The target was an ArsR/SmtB family metalloregulator from Bacillus, one of a group of transcription factors known for sensing metal ions. The site considered here combined a patch of strands with neighbouring loops and was rich in charged side chains.

Target sequence: MQKTILEIEKISNVLKLLGDKTRLAMMRMIYEQEYCVCNFVDLFQMSQPSISQHLRKLKDAGLVKEERRGQWIYYFMNKESVYYHLVQDVISHVELPHDASTCEDDCCEYN

The binder was a nanobody, with three variable loops (CDR1, CDR2 and CDR3) on a supporting framework.

Starting sequence: EVQLVESGGGLVQAGGSLRLSCVASGITDTSYMMAWYRQPPGNERDWVATIGITRIHYADSVKGRFTVSRDNAKNTLYLQMNSLEPEDTATYYCWDGGYTIWGQGTLVTVSS

Computed backbone of the complex, before any changes:
């Protein structure tokens, strides 16, 4: 894997973002597949505004992107991020949350 | 440099079928999410369908009539359009989520 050298301040900011338990779990899940806000609301048992705030912080840092599908927004990994491989290295130590496998319904699709 | 090239558009009568193709070139890593969008004349670009790793989603207006698929060996995304209606007239664009890029579009015209 090619190592990308980054400014210490910028790396520090990304690590601060990933230091939050919720955002770290979100990144681990998003690495595997795209998710919508309602998937995270159900999995984390948190309010939609709280989930949306976490996702906005990840998007503003360039770690995830979004796609609008009808009335719903799906979030996915930003593979163009200069932090992509740093994030991979960090989340490689994180177990996929057990509840991720129980989200069988696509609650944002036609529901 | 990643490029997307759509093809297969044309004139078709209502009730007919067309198959669109989108060939991706310059991929250095496999994209896990691609989509079709369309822009009707004089209107905004609308989402049509997305194919992800394990999920496929369709807009309500095309569900049951359109099928998206991909051939990873050919780096090609397909859109099979059946039971076409005049309202399906649009320029159809291929989109890649990994590189966030668009194709040039292929025009589909459905006559009544």
């Amino acid at each position: 894997m090619q190592k990308t050298i980054l400014e210490i301040e910028k790396i520090s900011n990304v690590l601060k973002l990933l230091g939050d338990k919720t955002r770290l779990a979100m990144m681990r899940m998003i690495y595997e597949q795209e998710y919508c806000v309602c998937n995270f609301v159900d999995l984390f048992q948190m309010s939609q505004p709280s989930i949306s705030q976490h996702l906005r912080k990840l998007k503003d840092a360039g770690l995830v992107k979004e796609e609008r599908r009808g009335q719903w927004i799906y979030y996915f990994m930003n593979k163009e991020s200069v932090y992509y491989h740093l994030v991979q290295d960090v989340i490689s130590h994180v177990e996929l949350p057990h509840d991720a496998s129980t989200c069988e319904d696509d609650c944002c699709e036609y529901n | 440099e990643v490029q997307l090239v759509e093809s297969g558009g044309g004139l078709v009568q209502a009730g007919g079928s067309l198959r669109l193709s989108c060939v991706a070139s310059g991929i250095t890593d496999t994209s896990y999410m691609m989509a079709w969008y369309r822009q009707p004349p004089g209107n905004e670009r609308d989402w049509v369908a997305t194919i992800g790793i394990t999920r496929i989603h369709y807009a309500d207006s095309v569900k049951g009539r359109f099928t998206v698929s991909r051939d990873n060996a050919k780096n090609t995304l397909y859109l099979q359009m059946n039971s076409l209606e005049p309202e399906d007239t649009a320029t159809y664009y291929c989109w890649d989520g990994g590189y966030t890029i668009w194709g040039q579009g292929t025009l589909v015209t459905v006559s009544s």

Residues are numbered sequentially along each chain, not by an antibody scheme. All structures and outcomes were computed, not measured. Every edit was to the binder, and the starting design served as the first lead.

## Trial 1

Predicted engagement of the target waned sharply with Tyr32→Val, Met33→Asp and Ile56→Phe. In CDR1, Tyr32 had rested against target Phe76 and Lys79 and hydrogen-bonded to the Met77 backbone, while Met33 lay against target Glu34 and Phe76. Ile56 was peripheral. The variant could not be placed reliably, but an aspartate beside target Glu34 may have been repelled.

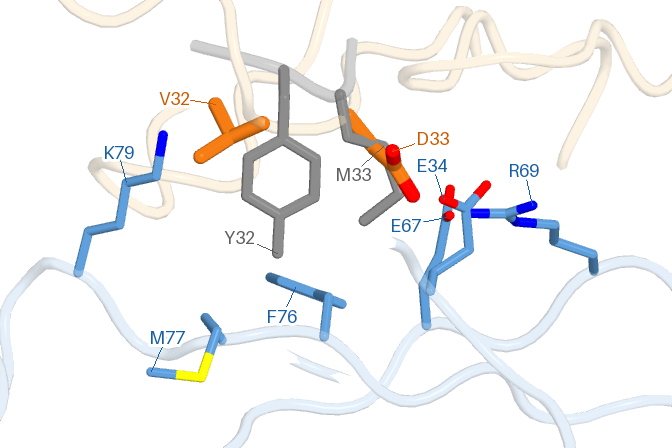
Tyr32→Val and Met33→Asp overlaid on the earlier pose near target Glu34, Phe76 and Lys79, with old side chains gray, new ones orange and target residues blue. Here and below, any dashes link polar atoms that lie close in one sampled model; a bond that most other predictions lack is treated as absent in the text.

## Trial 2

Introducing Tyr32→Arg, Gly52→Asp and Tyr58→Phe was predicted to lower binding greatly. No dependable pose emerged. Gly52, in CDR2, had grazed target Glu34, and Tyr58 had no lasting contact. Like charges may have met twice: Arg32 near target Lys79, and Asp52 near target Glu34.

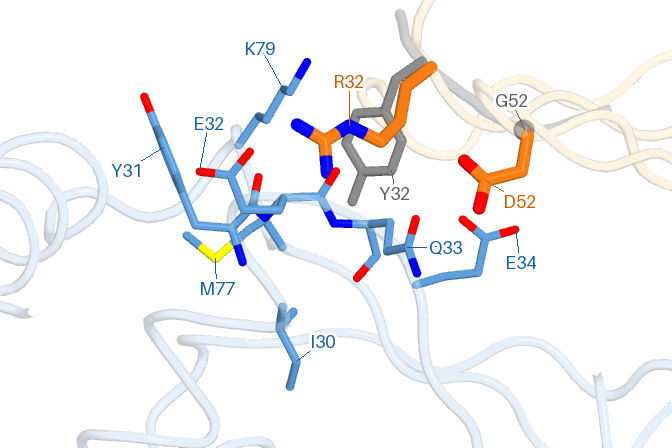
Tyr32→Arg and Gly52→Asp overlaid on the earlier pose near target Glu34 and Lys79.

## Trial 3

Arg55→Tyr, Tyr58→Val and Gly97→Pro gave what was likely a far poorer binder than the current lead, according to the model. Its placement was uncertain. Arg55 had only brushed the target, as had Gly97 in CDR3, so the old contacts explained little. Proline might have distorted CDR3.

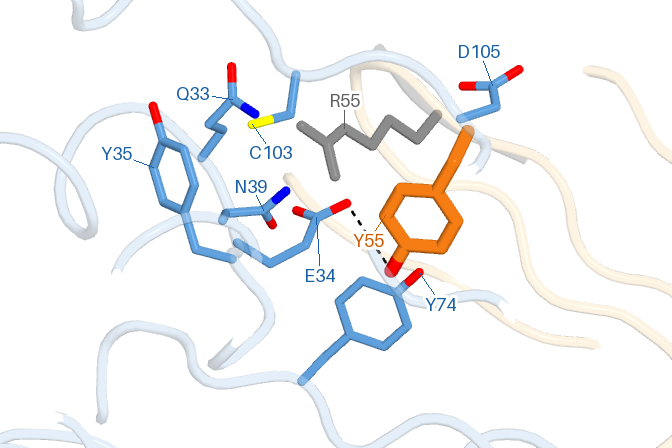
Arg55→Tyr with target Gln33, Glu34, Tyr35 and Tyr74.

## Trial 4

Per the model, Thr50→Pro with Tyr99→Phe probably impaired recognition severely, leaving no trustworthy pose. Thr50, in CDR2, had hydrogen-bonded to target Glu67 and leaned on Arg69, whereas Tyr99 was marginal. Proline lacks the hydroxyl and fits poorly in strands, making it the more plausible culprit.

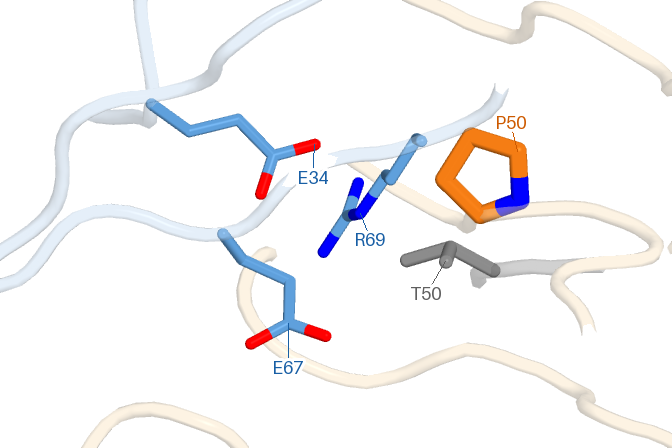
Thr50→Pro with target Glu34, Glu67 and Arg69.

## Trial 5

Introducing Thr30→Ser and Gly52→Lys greatly lowered predicted affinity. The complex was not modelled with confidence. Thr30 had bonded to target Lys79 through its backbone, which serine could also offer. Since both charges had now fared badly at binder position 52, limited room seemed a likelier problem than charge.

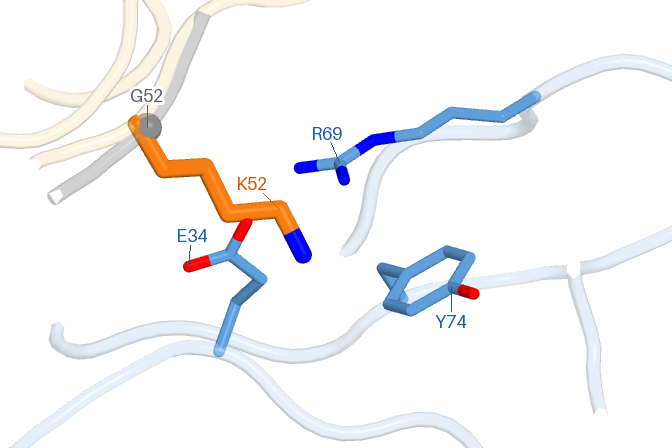
Gly52→Lys overlaid on the earlier pose near target Glu34, Arg69 and Tyr74.

## Trial 6

Edited by Tyr32→Lys, Gly52→Pro and Tyr58→Leu, the binder was expected to bind much less strongly. Its position on the target was unresolved. Lys32 replaced the aromatic ring with a positive charge near target Lys79, and Pro52 may have restricted a backbone that needed glycine's freedom.

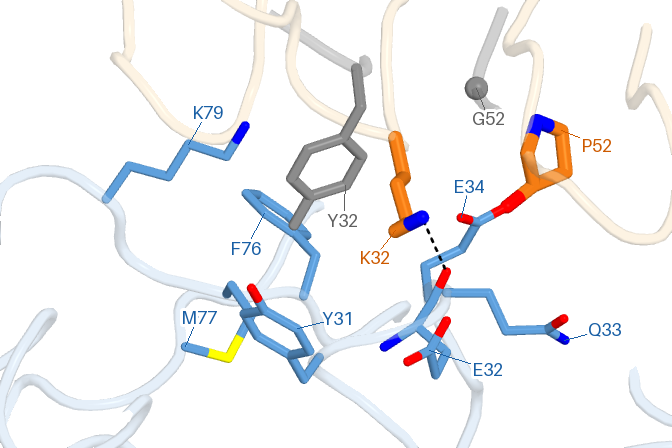
Tyr32→Lys and Gly52→Pro with target Glu34, Phe76 and Lys79.

## Trial 7

Modelled engagement by the Thr54→Leu, Ile56→Leu and Gly97→His variant fell steeply. No reliable arrangement was found. Thr54, in CDR2, had hydrogen-bonded to target Gln33, which leucine's side chain cannot do. Histidine may also have crowded the spot where Gly97 skimmed target Lys65 and Phe76.

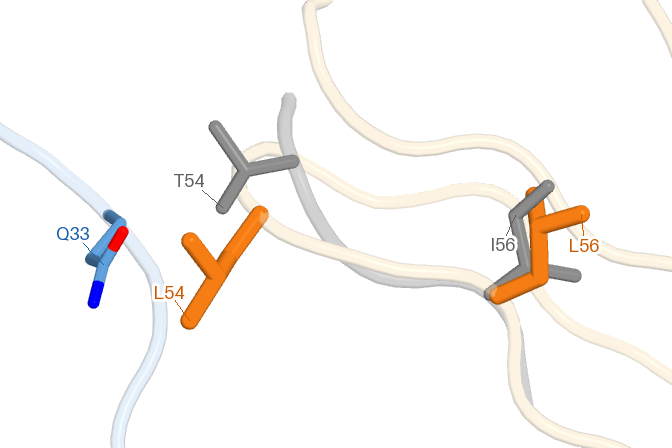
Thr54→Leu and Ile56→Leu overlaid on the earlier pose near target Gln33.

## Trial 8

Introducing Tyr32→Ala and Gly52→Leu was predicted to weaken binding substantially, again without a credible pose. Alanine removed the ring that had covered target Phe76, and leucine added bulk near target Glu34. Every replacement of Gly52 had accompanied a large loss, though none was tested alone.

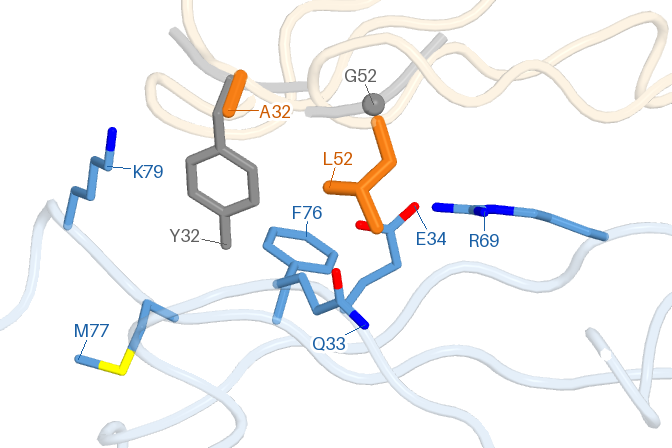
Tyr32→Ala and Gly52→Leu overlaid on the earlier pose near target Glu34, Phe76 and Lys79.

## Trial 9

Asp29→Gln, Ser31→Gln and Thr50→Trp yielded a likely poorer binder than the current lead in the prediction. The pose was doubtful. Ser31 had scarcely reached the target, but neutral Gln29 could not keep Asp29's salt bridge to target Lys79. Tryptophan was perhaps too large for Thr50's place beside target Glu67 and Arg69.

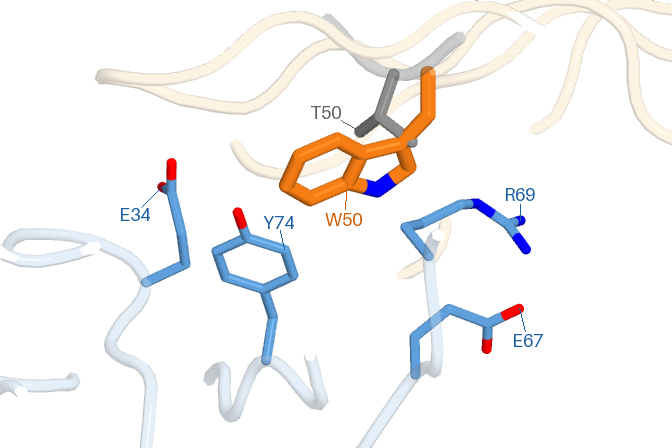
Thr50→Trp with target Glu67, Arg69 and Tyr74.

## Trial 10

Per the model, Gly98→Asp with Thr100→Ser probably enhanced recognition. Where Gly98 in CDR3 had hardly met the target, Asp98 lay against target Lys79 and formed a salt bridge with it. Ser100 kept the hydrogen bond to target Lys65 and added one to Glu80. These polar gains apparently outweighed the loss of binder Tyr32's packing on target Phe76. Both edits entered the current lead.

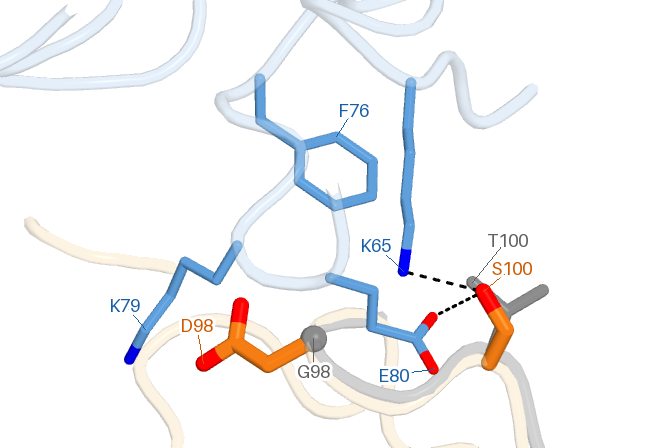
Gly98→Asp and Thr100→Ser with target Lys65, Lys79 and Glu80.

## Trial 11

Introducing Met33→His, Ile53→Thr and Arg55→Gly raised predicted affinity. His33 preserved methionine's contact with target Phe76 and hydrogen-bonded to target Glu34. Thr53 stayed against target Gln33, as isoleucine had, and added a bond to the Glu34 backbone. Gly55 gave up the contact Arg55 had by then made with that glutamate.

Binder Thr54 also switched from target Gln33 to Glu34, bonding through both backbone and side chain, while binder Ser100 lost its bond to target Glu80. The new network around target Glu34 plausibly explained the gain, and all three edits were carried forward.

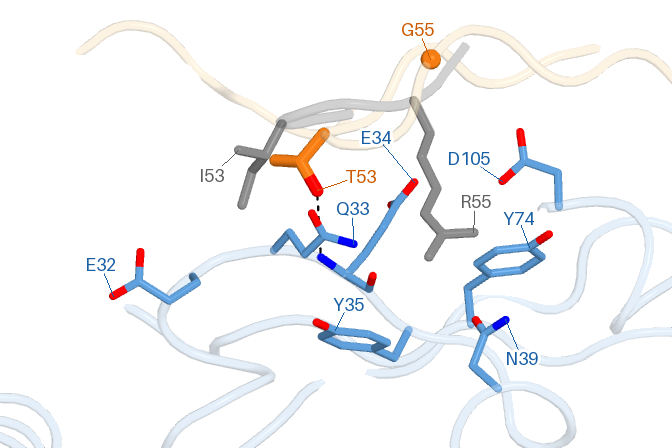
Arg55→Gly and Ile53→Thr with target Gln33, Glu34 and Tyr35.

## Trial 12

With Thr54→Tyr and Tyr99→Asn, the binder was expected to bind far less strongly than the current lead. Tyr54 reached the backbones of target Ile30 and Met77 and touched Phe76, but Thr54's bonds to target Glu34 vanished. The pose shifted, breaking binder His33's bond to that glutamate and some framework packing. Asn99 lost Tyr99's faint contacts. The large ring seemed to have gained its contacts by displacing better ones.

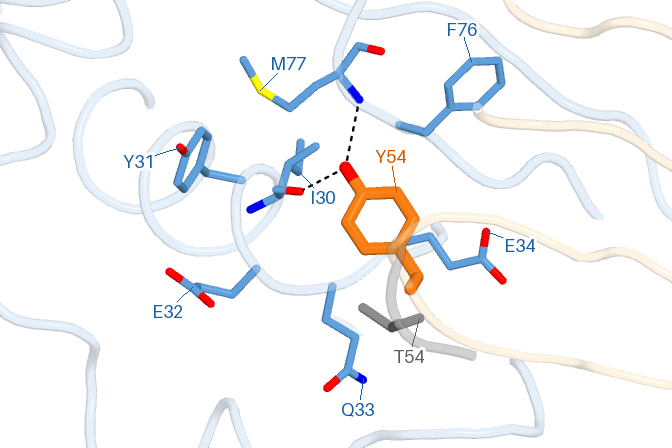
Thr54→Tyr with target Ile30, Glu34, Phe76 and Met77, the old binder overlaid on the new pose.

## Trial 13

Predicted engagement dropped markedly with His33→Asp, His57→Gln and Tyr99→Leu, and no convincing pose remained. Aspartate again faced target Glu34, replacing a hydrogen-bonding partner with a like charge. His57, in CDR2, had bonded to target Arg69 and nestled against it and Tyr74, a fit that flexible glutamine may not have reproduced.

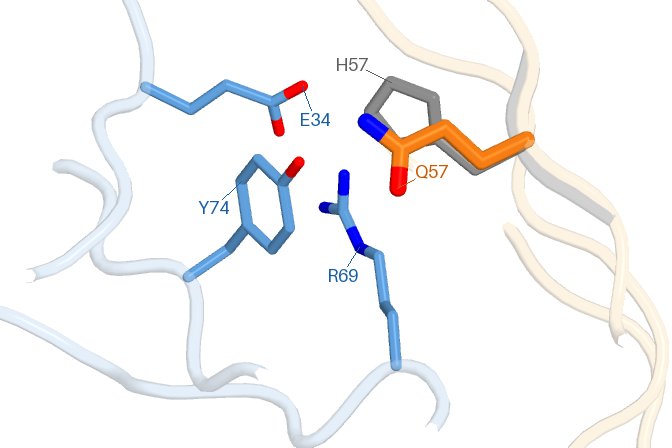
His57→Gln overlaid on the earlier pose near target Arg69 and Tyr74.

## Trial 14

Introducing Thr30→Gln and Thr54→Trp was predicted to reduce binding heavily. Binder position 30 had no stable contact before or after. Trp54 retained the backbone bond to target Glu34 and touched Tyr74, but lost the side-chain bond to the glutamate. Extra bulk appeared a poor substitute for a well-placed hydroxyl.

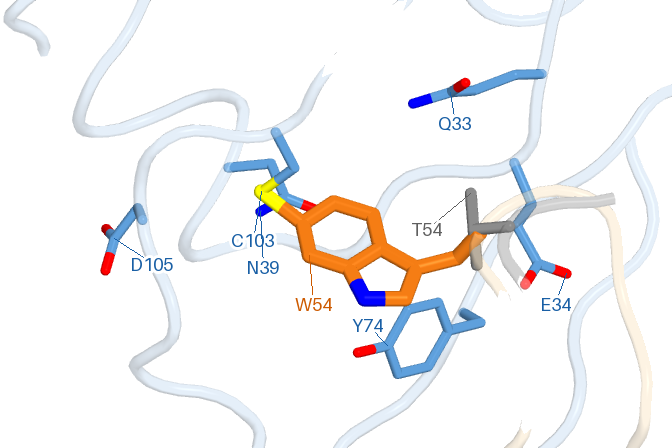
Thr54→Trp with target Gln33, Glu34 and Tyr74.

## Trial 15

Ala35→Ser, Asp98→Ser and Tyr99→Thr produced a binder modelled as likely much poorer than the current lead. Ser35, in CDR1, gained a hydrogen bond to target Glu67, as did binder His33, and position 99 remained marginal. Ser98 kept a backbone bond to target Lys65 but surrendered the salt bridge and packing with Lys79. Binder Trp47, Thr50 and Thr53 also lost some packing. The added bonds apparently could not compensate.

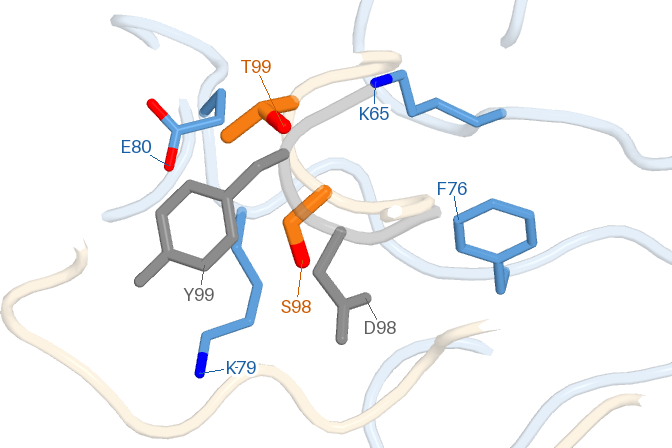
Asp98→Ser and Tyr99→Thr with target Lys65, Lys79 and Glu80.

## Trial 16

Per the model, Thr54→Asn with Trp95→Val probably damaged recognition badly. The binder could not be positioned with any assurance. Trp95, at the base of CDR3, had covered target Glu67 and Phe76, so valine may have left a gap. Asparagine, though polar, may not have matched threonine's bonding geometry at target Glu34.

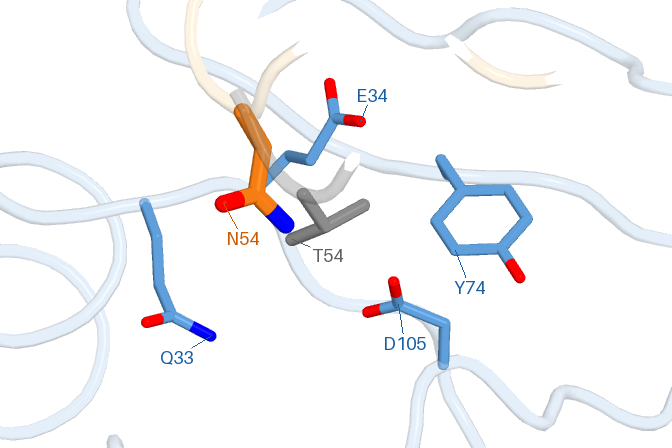
Thr54→Asn with target Gln33, Glu34 and Tyr74.

## Trial 17

Introducing Tyr32→Glu, Met34→Gln and Thr54→Ser raised computed affinity. By this stage Tyr32 had no persistent contact, and Glu32 formed a new salt bridge with target Lys79. Binder position 34 stayed out of contact, while Ser54 preserved threonine's bonds and packing with target Glu34. The salt bridge was the likeliest contributor, although no variant isolated it. All three edits were kept.

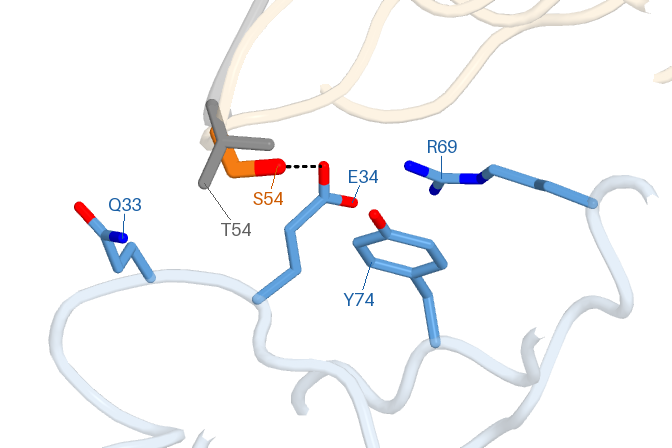
Thr54→Ser with target Gln33, Glu34, Arg69 and Tyr74.

## What the predictions favored

The best design combined the edits of trials 10, 11 and 17. It was predicted to bind far better than the start, with a confidently modelled interface.

Final sequence: EVQLVESGGGLVQAGGSLRLSCVASGITDTSEHQAWYRQPPGNERDWVATIGTSGIHYADSVKGRFTVSRDNAKNTLYLQMNSLEPEDTATYYCWDGDYSIWGQGTLVTVSS

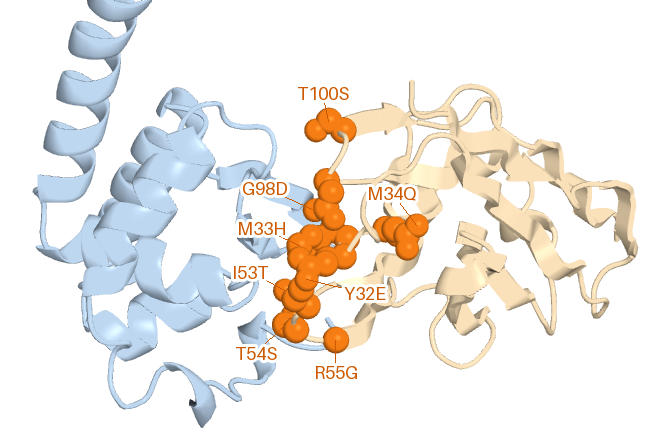
The final complex, with the target pale blue, the binder pale orange and side chains that differ from the start as orange spheres.

The predictions favored an acidic side chain within reach of target Lys79. Binder Asp29 and Asp98 filled that role earlier, but Glu32 held the salt bridge in the final model. Around target Gln33 and Glu34, they favored compact hydrogen-bonding residues: binder His33, Thr53 and a small hydroxyl-bearing side chain at 54.

On the strands, binder Tyr37 and Thr50 bonded to target Glu67, the rings of binder Trp47 and His57 lay against target Arg69, and binder Trp95 and His33 covered target Phe76. Target Lys65 was held by binder Ser100 and the backbones of Gly97 and Asp98. At the edge, framework Lys63 bonded to the backbone of target Asn111.

The predictions disfavored binder variants with positive charge at 32, aspartate at 33, anything tried in place of Gly52, or bulky residues at 54, as well as those replacing Thr50, His57 or Trp95. Because edits always came in groups, these cautions remained inferences. Overall, the models favored complementary charges and small, well-placed polar groups around a preserved set of aromatic contacts.